Client: The target is a four helix bundle protein from a Deltaproteobacteria bacterium: MKTEHSSRPMVHHNLRVFQRSLQLARVVYGNLPANAALRDQVKRASLSVGANIAEGCTMSSKAMRRKHYEIARGSAVETVALFELGEAIGESLPVADVREHGAAIAAMLTAMVKR

The starting nanobody, numbered sequentially along its chain, is: EVQLVESGGGLVQPGGSLRLSCAASGRTSSIYLMGWFRQAPGQEREFVALIYLGSGNTDYSDSAKGRFTISRDNAKNTVYLQMNSLKPEDTGVYFCAAFLETILFDPYWGQGTQVTVSS

Consultant: All the structures and binding effects here are computed rather than measured, and they could be mistaken.

Client: Y32 in the binder's CDR1 rests against target A103. How does the Y32->F variant stack up against the starting design?

Consultant: Roughly level in predicted binding. F32 still rests on A103, so the tyrosine hydroxyl seems dispensable, though binder F47 loses a backbone hydrogen bond to target H13. The starting sequence remains the working design.

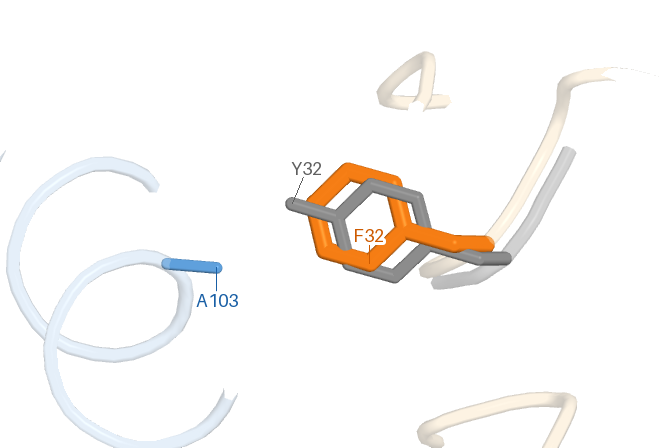
Y32->F beside target A103, with the old side chain gray, the new one orange and target residues blue. In every panel, a dashed line is a polar contact in that particular model; the text counts only contacts that most of the models share.

Client: N57 in CDR2 hydrogen-bonds to target E100. Is binding worse or better with N57->D?

Consultant: Far worse in the prediction, which finds no reliable pose for the complex. Aspartate probably hurts by replacing a hydrogen-bond donor with a negative charge beside a glutamate.

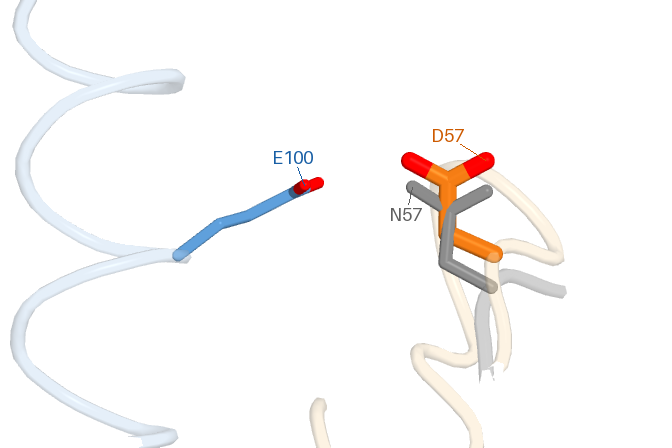
N57->D with target E100.

Client: F99 in CDR3 lies against target A107. What does F99->D do to binding strength?

Consultant: Predicted strength drops sharply. D99 makes no lasting contact with the target, and although binder F105 picks up target A106 and A107, framework contacts with target H12 and H13 are lost. A small, charged side chain is probably a poor cover for alanine's methyl group.

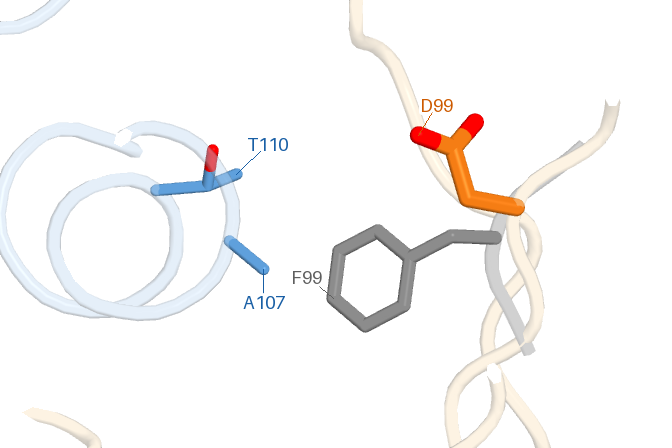
F99->D with target A107 and T110.

Client: Binder Y32 touches target A103, and Y52 in CDR2 lies over target E100 and A104. Could Y32->W with Y52->D boost affinity?

Consultant: No, predicted affinity falls steeply, and the binder has no convincing placement. Aspartate could repel E100 and tryptophan could crowd A103, but the two effects can't be separated.

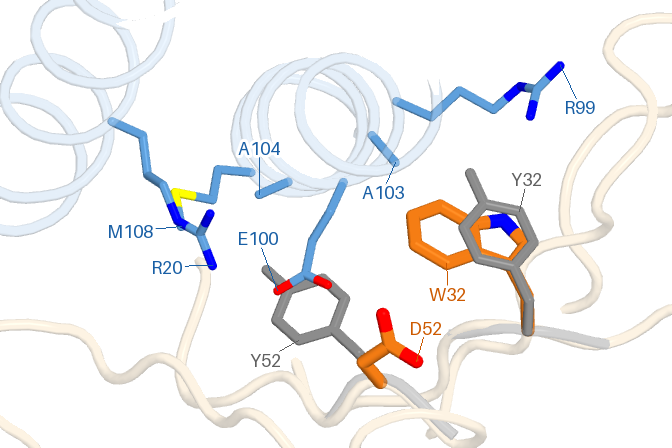
Y32->W and Y52->D, overlaid on the earlier design's pose, with target R20, R99, E100, A103, A104 and M108.

Client: L33 in CDR1 sits against target A103 and A107. Could L33->F give a tighter hold?

Consultant: No, the modelled hold is much looser, with no dependable pose. Alanines let a helix come very close to its partner, so there may be too little room here for a rigid ring.

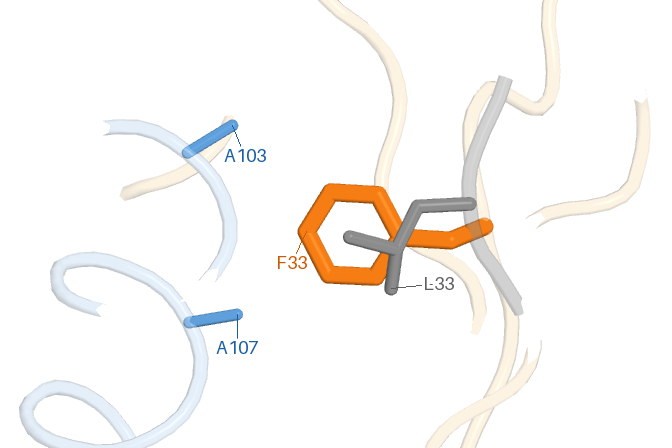
L33->F with target A103 and A107.

Client: In CDR2, Y52 covers target E100 and A104, while S55 hydrogen-bonds to E100. How does Y52->P with S55->Y compare with the working design?

Consultant: Far behind it in predicted binding, and the pose is uncertain. Proline removes an aromatic surface and constrains the backbone, while tyrosine adds bulk. Either could be responsible.

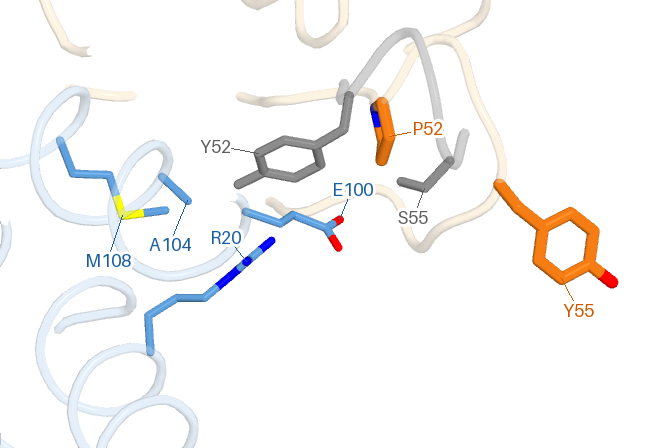
Y52->P and S55->Y with target R20, E100, A104 and M108.

Client: And is binding worse or better with S55->Y alone, replacing just that serine bonded to target E100?

Consultant: Much worse, by prediction, again without a trustworthy pose. This edit is damaging enough by itself, perhaps because the loop has no space for a large ring. That leaves the proline's effect unknown.

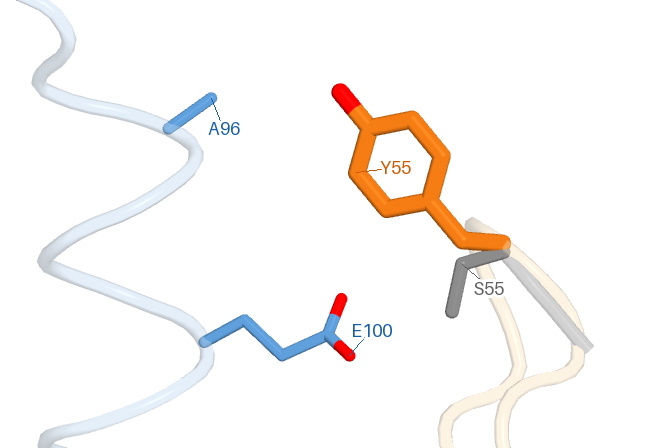
S55->Y, overlaid on the earlier design's pose, with target A96 and E100.

Client: D59 in CDR2 forms salt bridges with target R16 and R20 and touches target M108. What is the impact of D59->I?

Consultant: Computed binding strength decreases greatly, and no clear binding mode emerges. Isoleucine might suit the methionine, but it likely leaves both arginines without their negative partner.

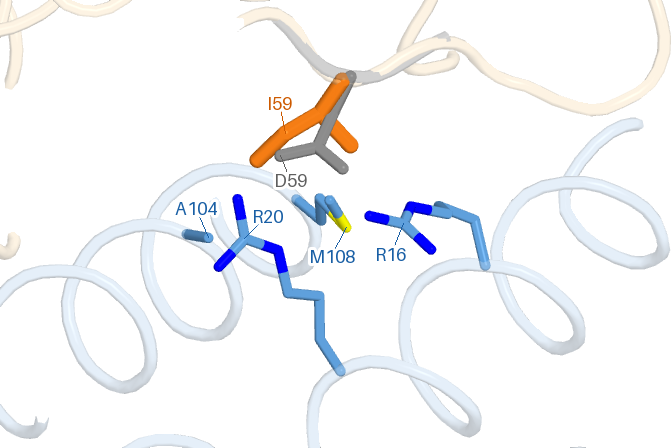
D59->I, overlaid on the earlier design's pose, with target R16, R20, A104 and M108.

Client: Back at binder F99, which lies on target A107, could F99->L boost affinity?

Consultant: No, a large loss is predicted, with no reliable pose. Since both leucine and aspartate fare badly, being hydrophobic seems insufficient here. The broad, flat ring may be needed to cover the helix or support CDR3.

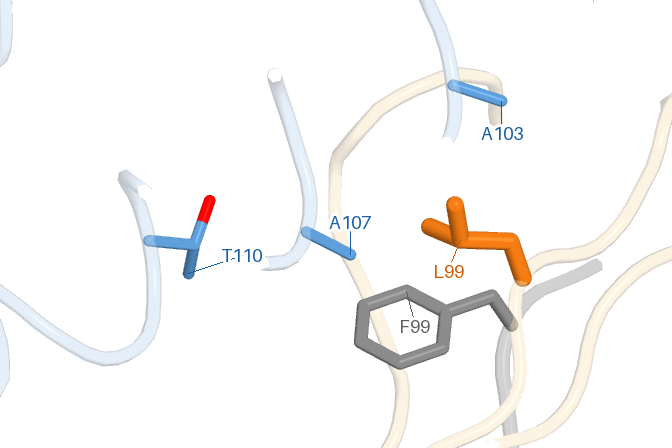
F99->L with target A103, A107 and T110.

Client: Binder S55 bonds to target E100, and binder D59 pairs with target R16 and R20 beside M108. Could S55->H with D59->Q tighten the hold?

Consultant: No, the expected hold is far looser, and the model can't place the binder with confidence. Histidine adds bulk and glutamine removes the charge. Both echo earlier losses, but neither is isolated here.

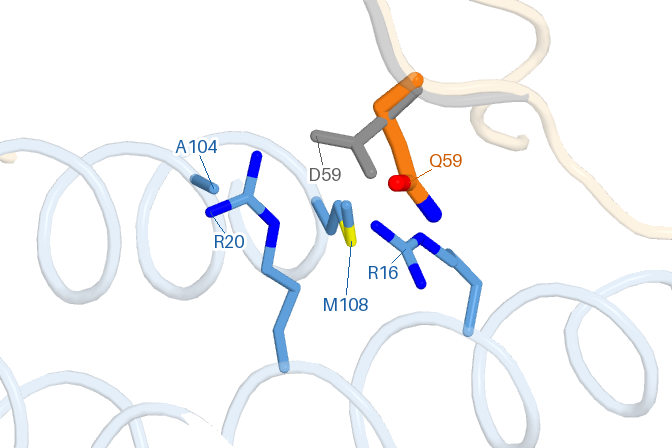
D59->Q, overlaid on the earlier design's pose, with target R16, R20, A104 and M108.

Client: Binder Y52 lies across target E100 and A104. How does the Y52->F variant stack up?

Consultant: Far ahead in predicted binding, so it becomes the working design. F52 keeps both contacts and adds target A103, and binder D59 now also leans against target R16. The hydrogen bond from binder S55 to E100 disappears, as do binder F47's contacts with target H13. Without a hydroxyl to accommodate, the ring probably settles more comfortably onto the nonpolar alanines.

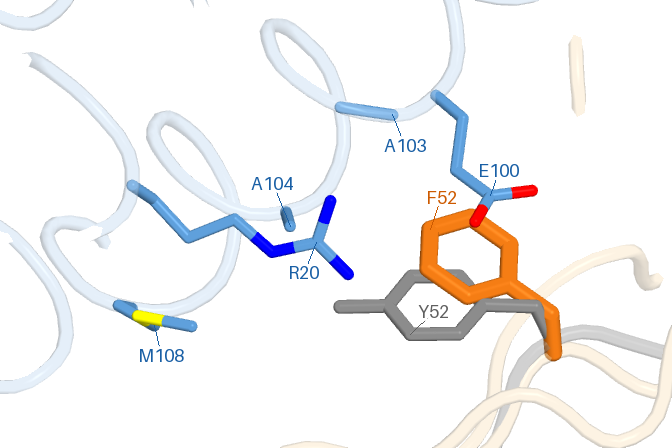
Y52->F with target R20, E100, A103, A104 and M108.

Client: With F52 in place, binder N57 still hydrogen-bonds to target E100. Is binding worse or better with N57->Y?

Consultant: The prediction is far worse, with no credible pose. Tyrosine can donate a hydrogen bond too, but its long, rigid side chain probably can't make one from the same spot.

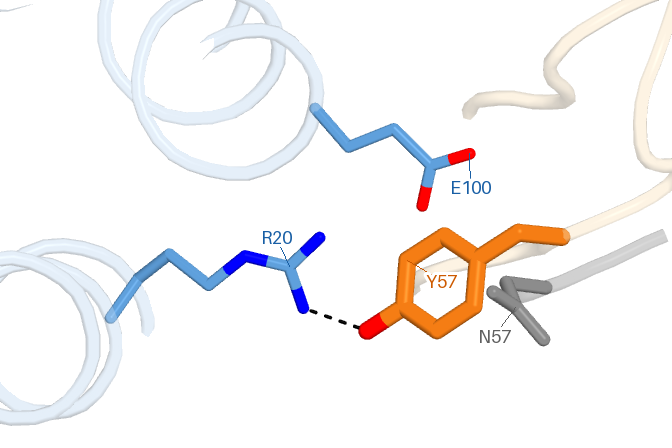
N57->Y with target R20 and E100.

Client: Binder Y32 touches target A103. Binder D59 now rests on target R16 and M108 and forms a salt bridge with R20. What impact does Y32->K with D59->K have?

Consultant: Predicted binding weakens greatly, and the placement is unreliable. K59 would face two arginines with a like charge, a plausible cause, although K32 may also contribute.

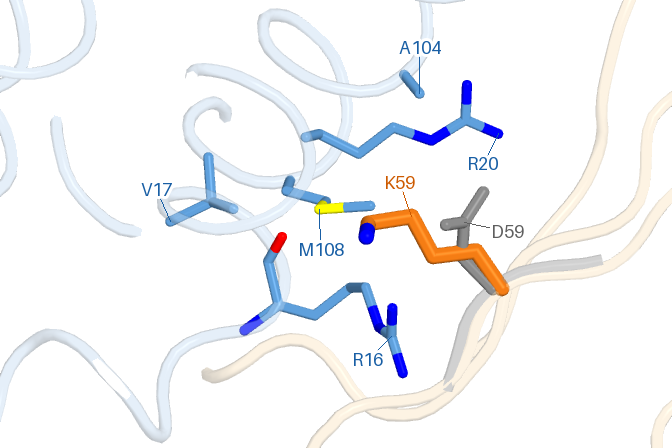
D59->K, overlaid on the earlier design's pose, with target R16, V17, R20, A104 and M108.

Client: Besides binder Y32 on target A103, there is P107 in CDR3, resting on target T110. Could Y32->M with P107->R raise affinity?

Consultant: No, it is predicted to lower it. M32 keeps A103 and reaches target R99, while R107 keeps T110 but comes near target R73. That repulsion, or the loss of proline's rigidity, could be the cost, though the methionine can't be cleared of blame.

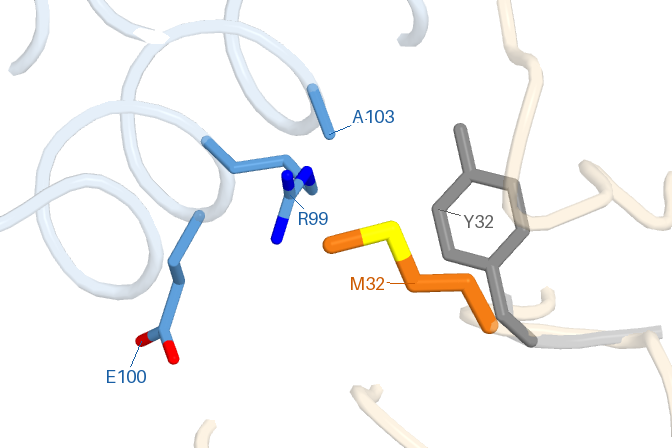
Y32->M with target R99, E100 and A103.

Client: In CDR2, L50 nestles against target A107 and M108, and N57 bonds to target E100. Could L50->I with N57->K give a tighter hold?

Consultant: No, the computed hold is looser. K57 does form a salt bridge with E100, but I50 touches target A104 in place of A107 and M108. The altered packing may outweigh the new charge pair, though neither edit is tested alone.

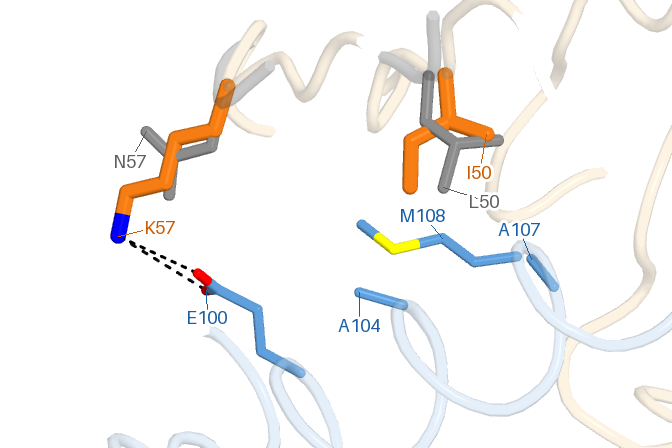
L50->I and N57->K with target E100, A104, A107 and M108.

Client: Staying with binder L50 and its contacts to target A107 and M108, how does L50->F compare with the working design?

Consultant: Far behind it in modelled binding. F50 keeps both contacts and adds target A104, so its own contacts don't explain the drop. Elsewhere, binder D59 loses target M108 and several framework contacts shift, which suggests the larger ring disturbs the fit around it.

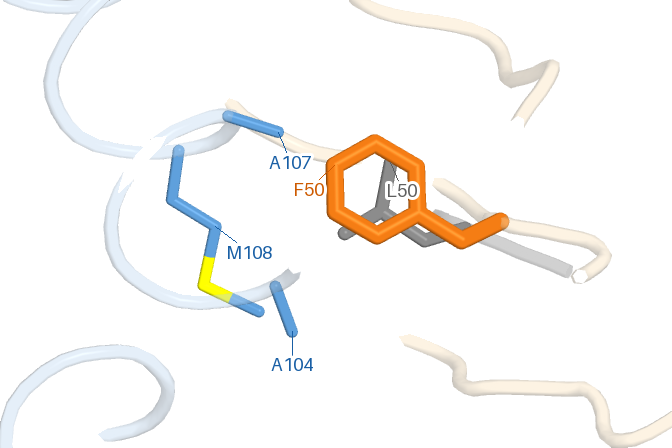
L50->F with target A104, A107 and M108.

Client: Binder D59 touches target R16 and M108 and pairs with R20. Is binding worse or better with D59->E?

Consultant: It is predicted to be worse, even though E59 keeps those contacts and forms salt bridges with both arginines. Meanwhile binder F47 loses R16, binder L50 loses M108, and binder L104 loses target V77. The extra methylene may push neighboring surfaces apart, so length seems to matter along with charge.

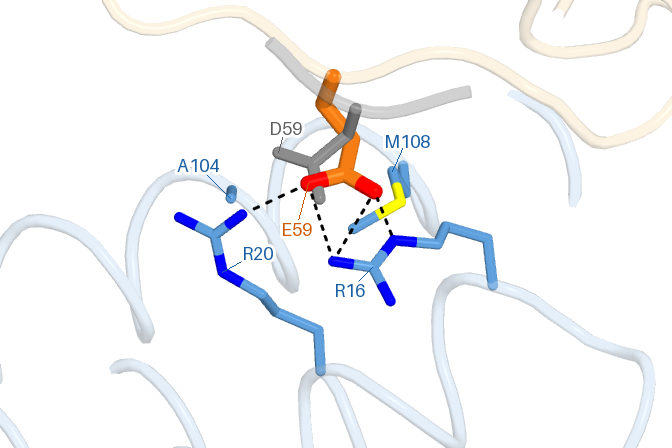
D59->E with target R16, R20, A104 and M108.

Client: Binder Y32 rests on target A103, and L104 in CDR3 touches target V77. What does Y32->F with L104->P do to binding strength?

Consultant: Predicted strength increases, and both edits enter the working design. F32 touches target R99 as well as A103. P104 keeps V77 and gains a backbone hydrogen bond to target R73, and binder E101 forms a salt bridge with target R99. Proline may hold CDR3 in a suitable shape. Y32->F alone changed little, but that was before F52, so the credit belongs to the pair.

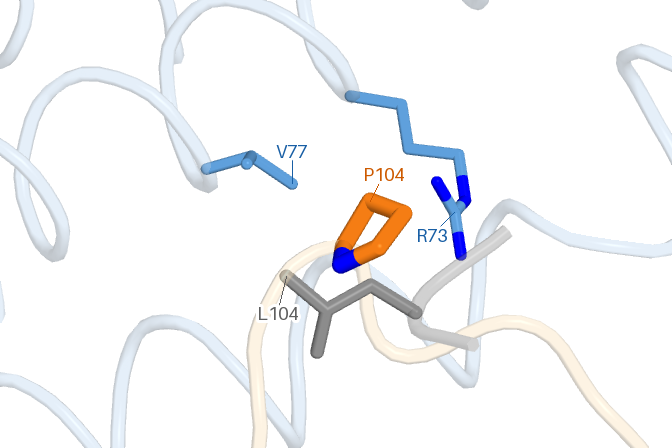
L104->P with target R73 and V77.

Client: Which design comes out best overall?

Consultant: The one carrying Y32->F, Y52->F and L104->P. Its predicted binding is far better than the starting design's, and its interface is modelled with confidence. The sequence is: EVQLVESGGGLVQPGGSLRLSCAASGRTSSIFLMGWFRQAPGQEREFVALIFLGSGNTDYSDSAKGRFTISRDNAKNTVYLQMNSLKPEDTGVYFCAAFLETIPFDPYWGQGTQVTVSS

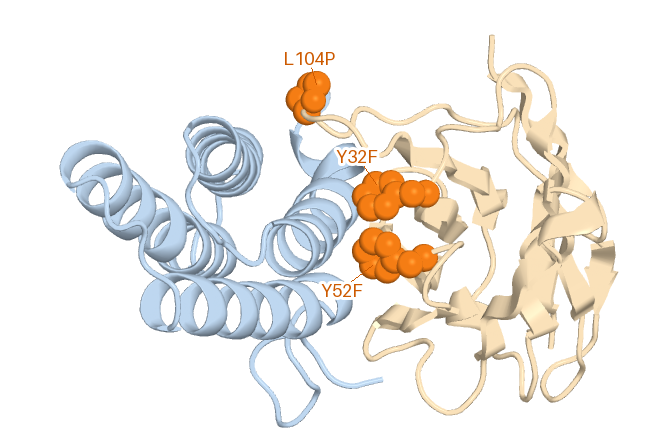
The whole final complex, with the target pale blue, the binder pale orange and side chains that differ from the start as orange spheres.

Client: So what does this target want from a binder?

Consultant: The predictions favor closely fitted nonpolar side chains over the target's helical strip of A103, A104, A107 and M108. In the binder, that means leucine at 33 and 50 and phenylalanine at 52 and 99, with phenylalanine or tyrosine at 32. Dropping the hydroxyl at 52 gives the clearest single gain.

Around that strip, they favor short polar partners: binder D59 for target R16 and R20, binder N57 for target E100, and a small residue such as serine at 55. In CDR3, the best model has P104 against target V77 and R73, with E101 and D106 pairing with target R99 and R73, respectively. Binder I103, F105 and framework residues such as F37 and F47 extend the packing, though no edit tests them.

The predictions argue against rings at binder positions 33, 50, 55 and 57, a negative charge at 57, leucine or aspartate at 99, and removing or lengthening the acid at 59. An extra contact or salt bridge is not expected to help if the surrounding fit suffers.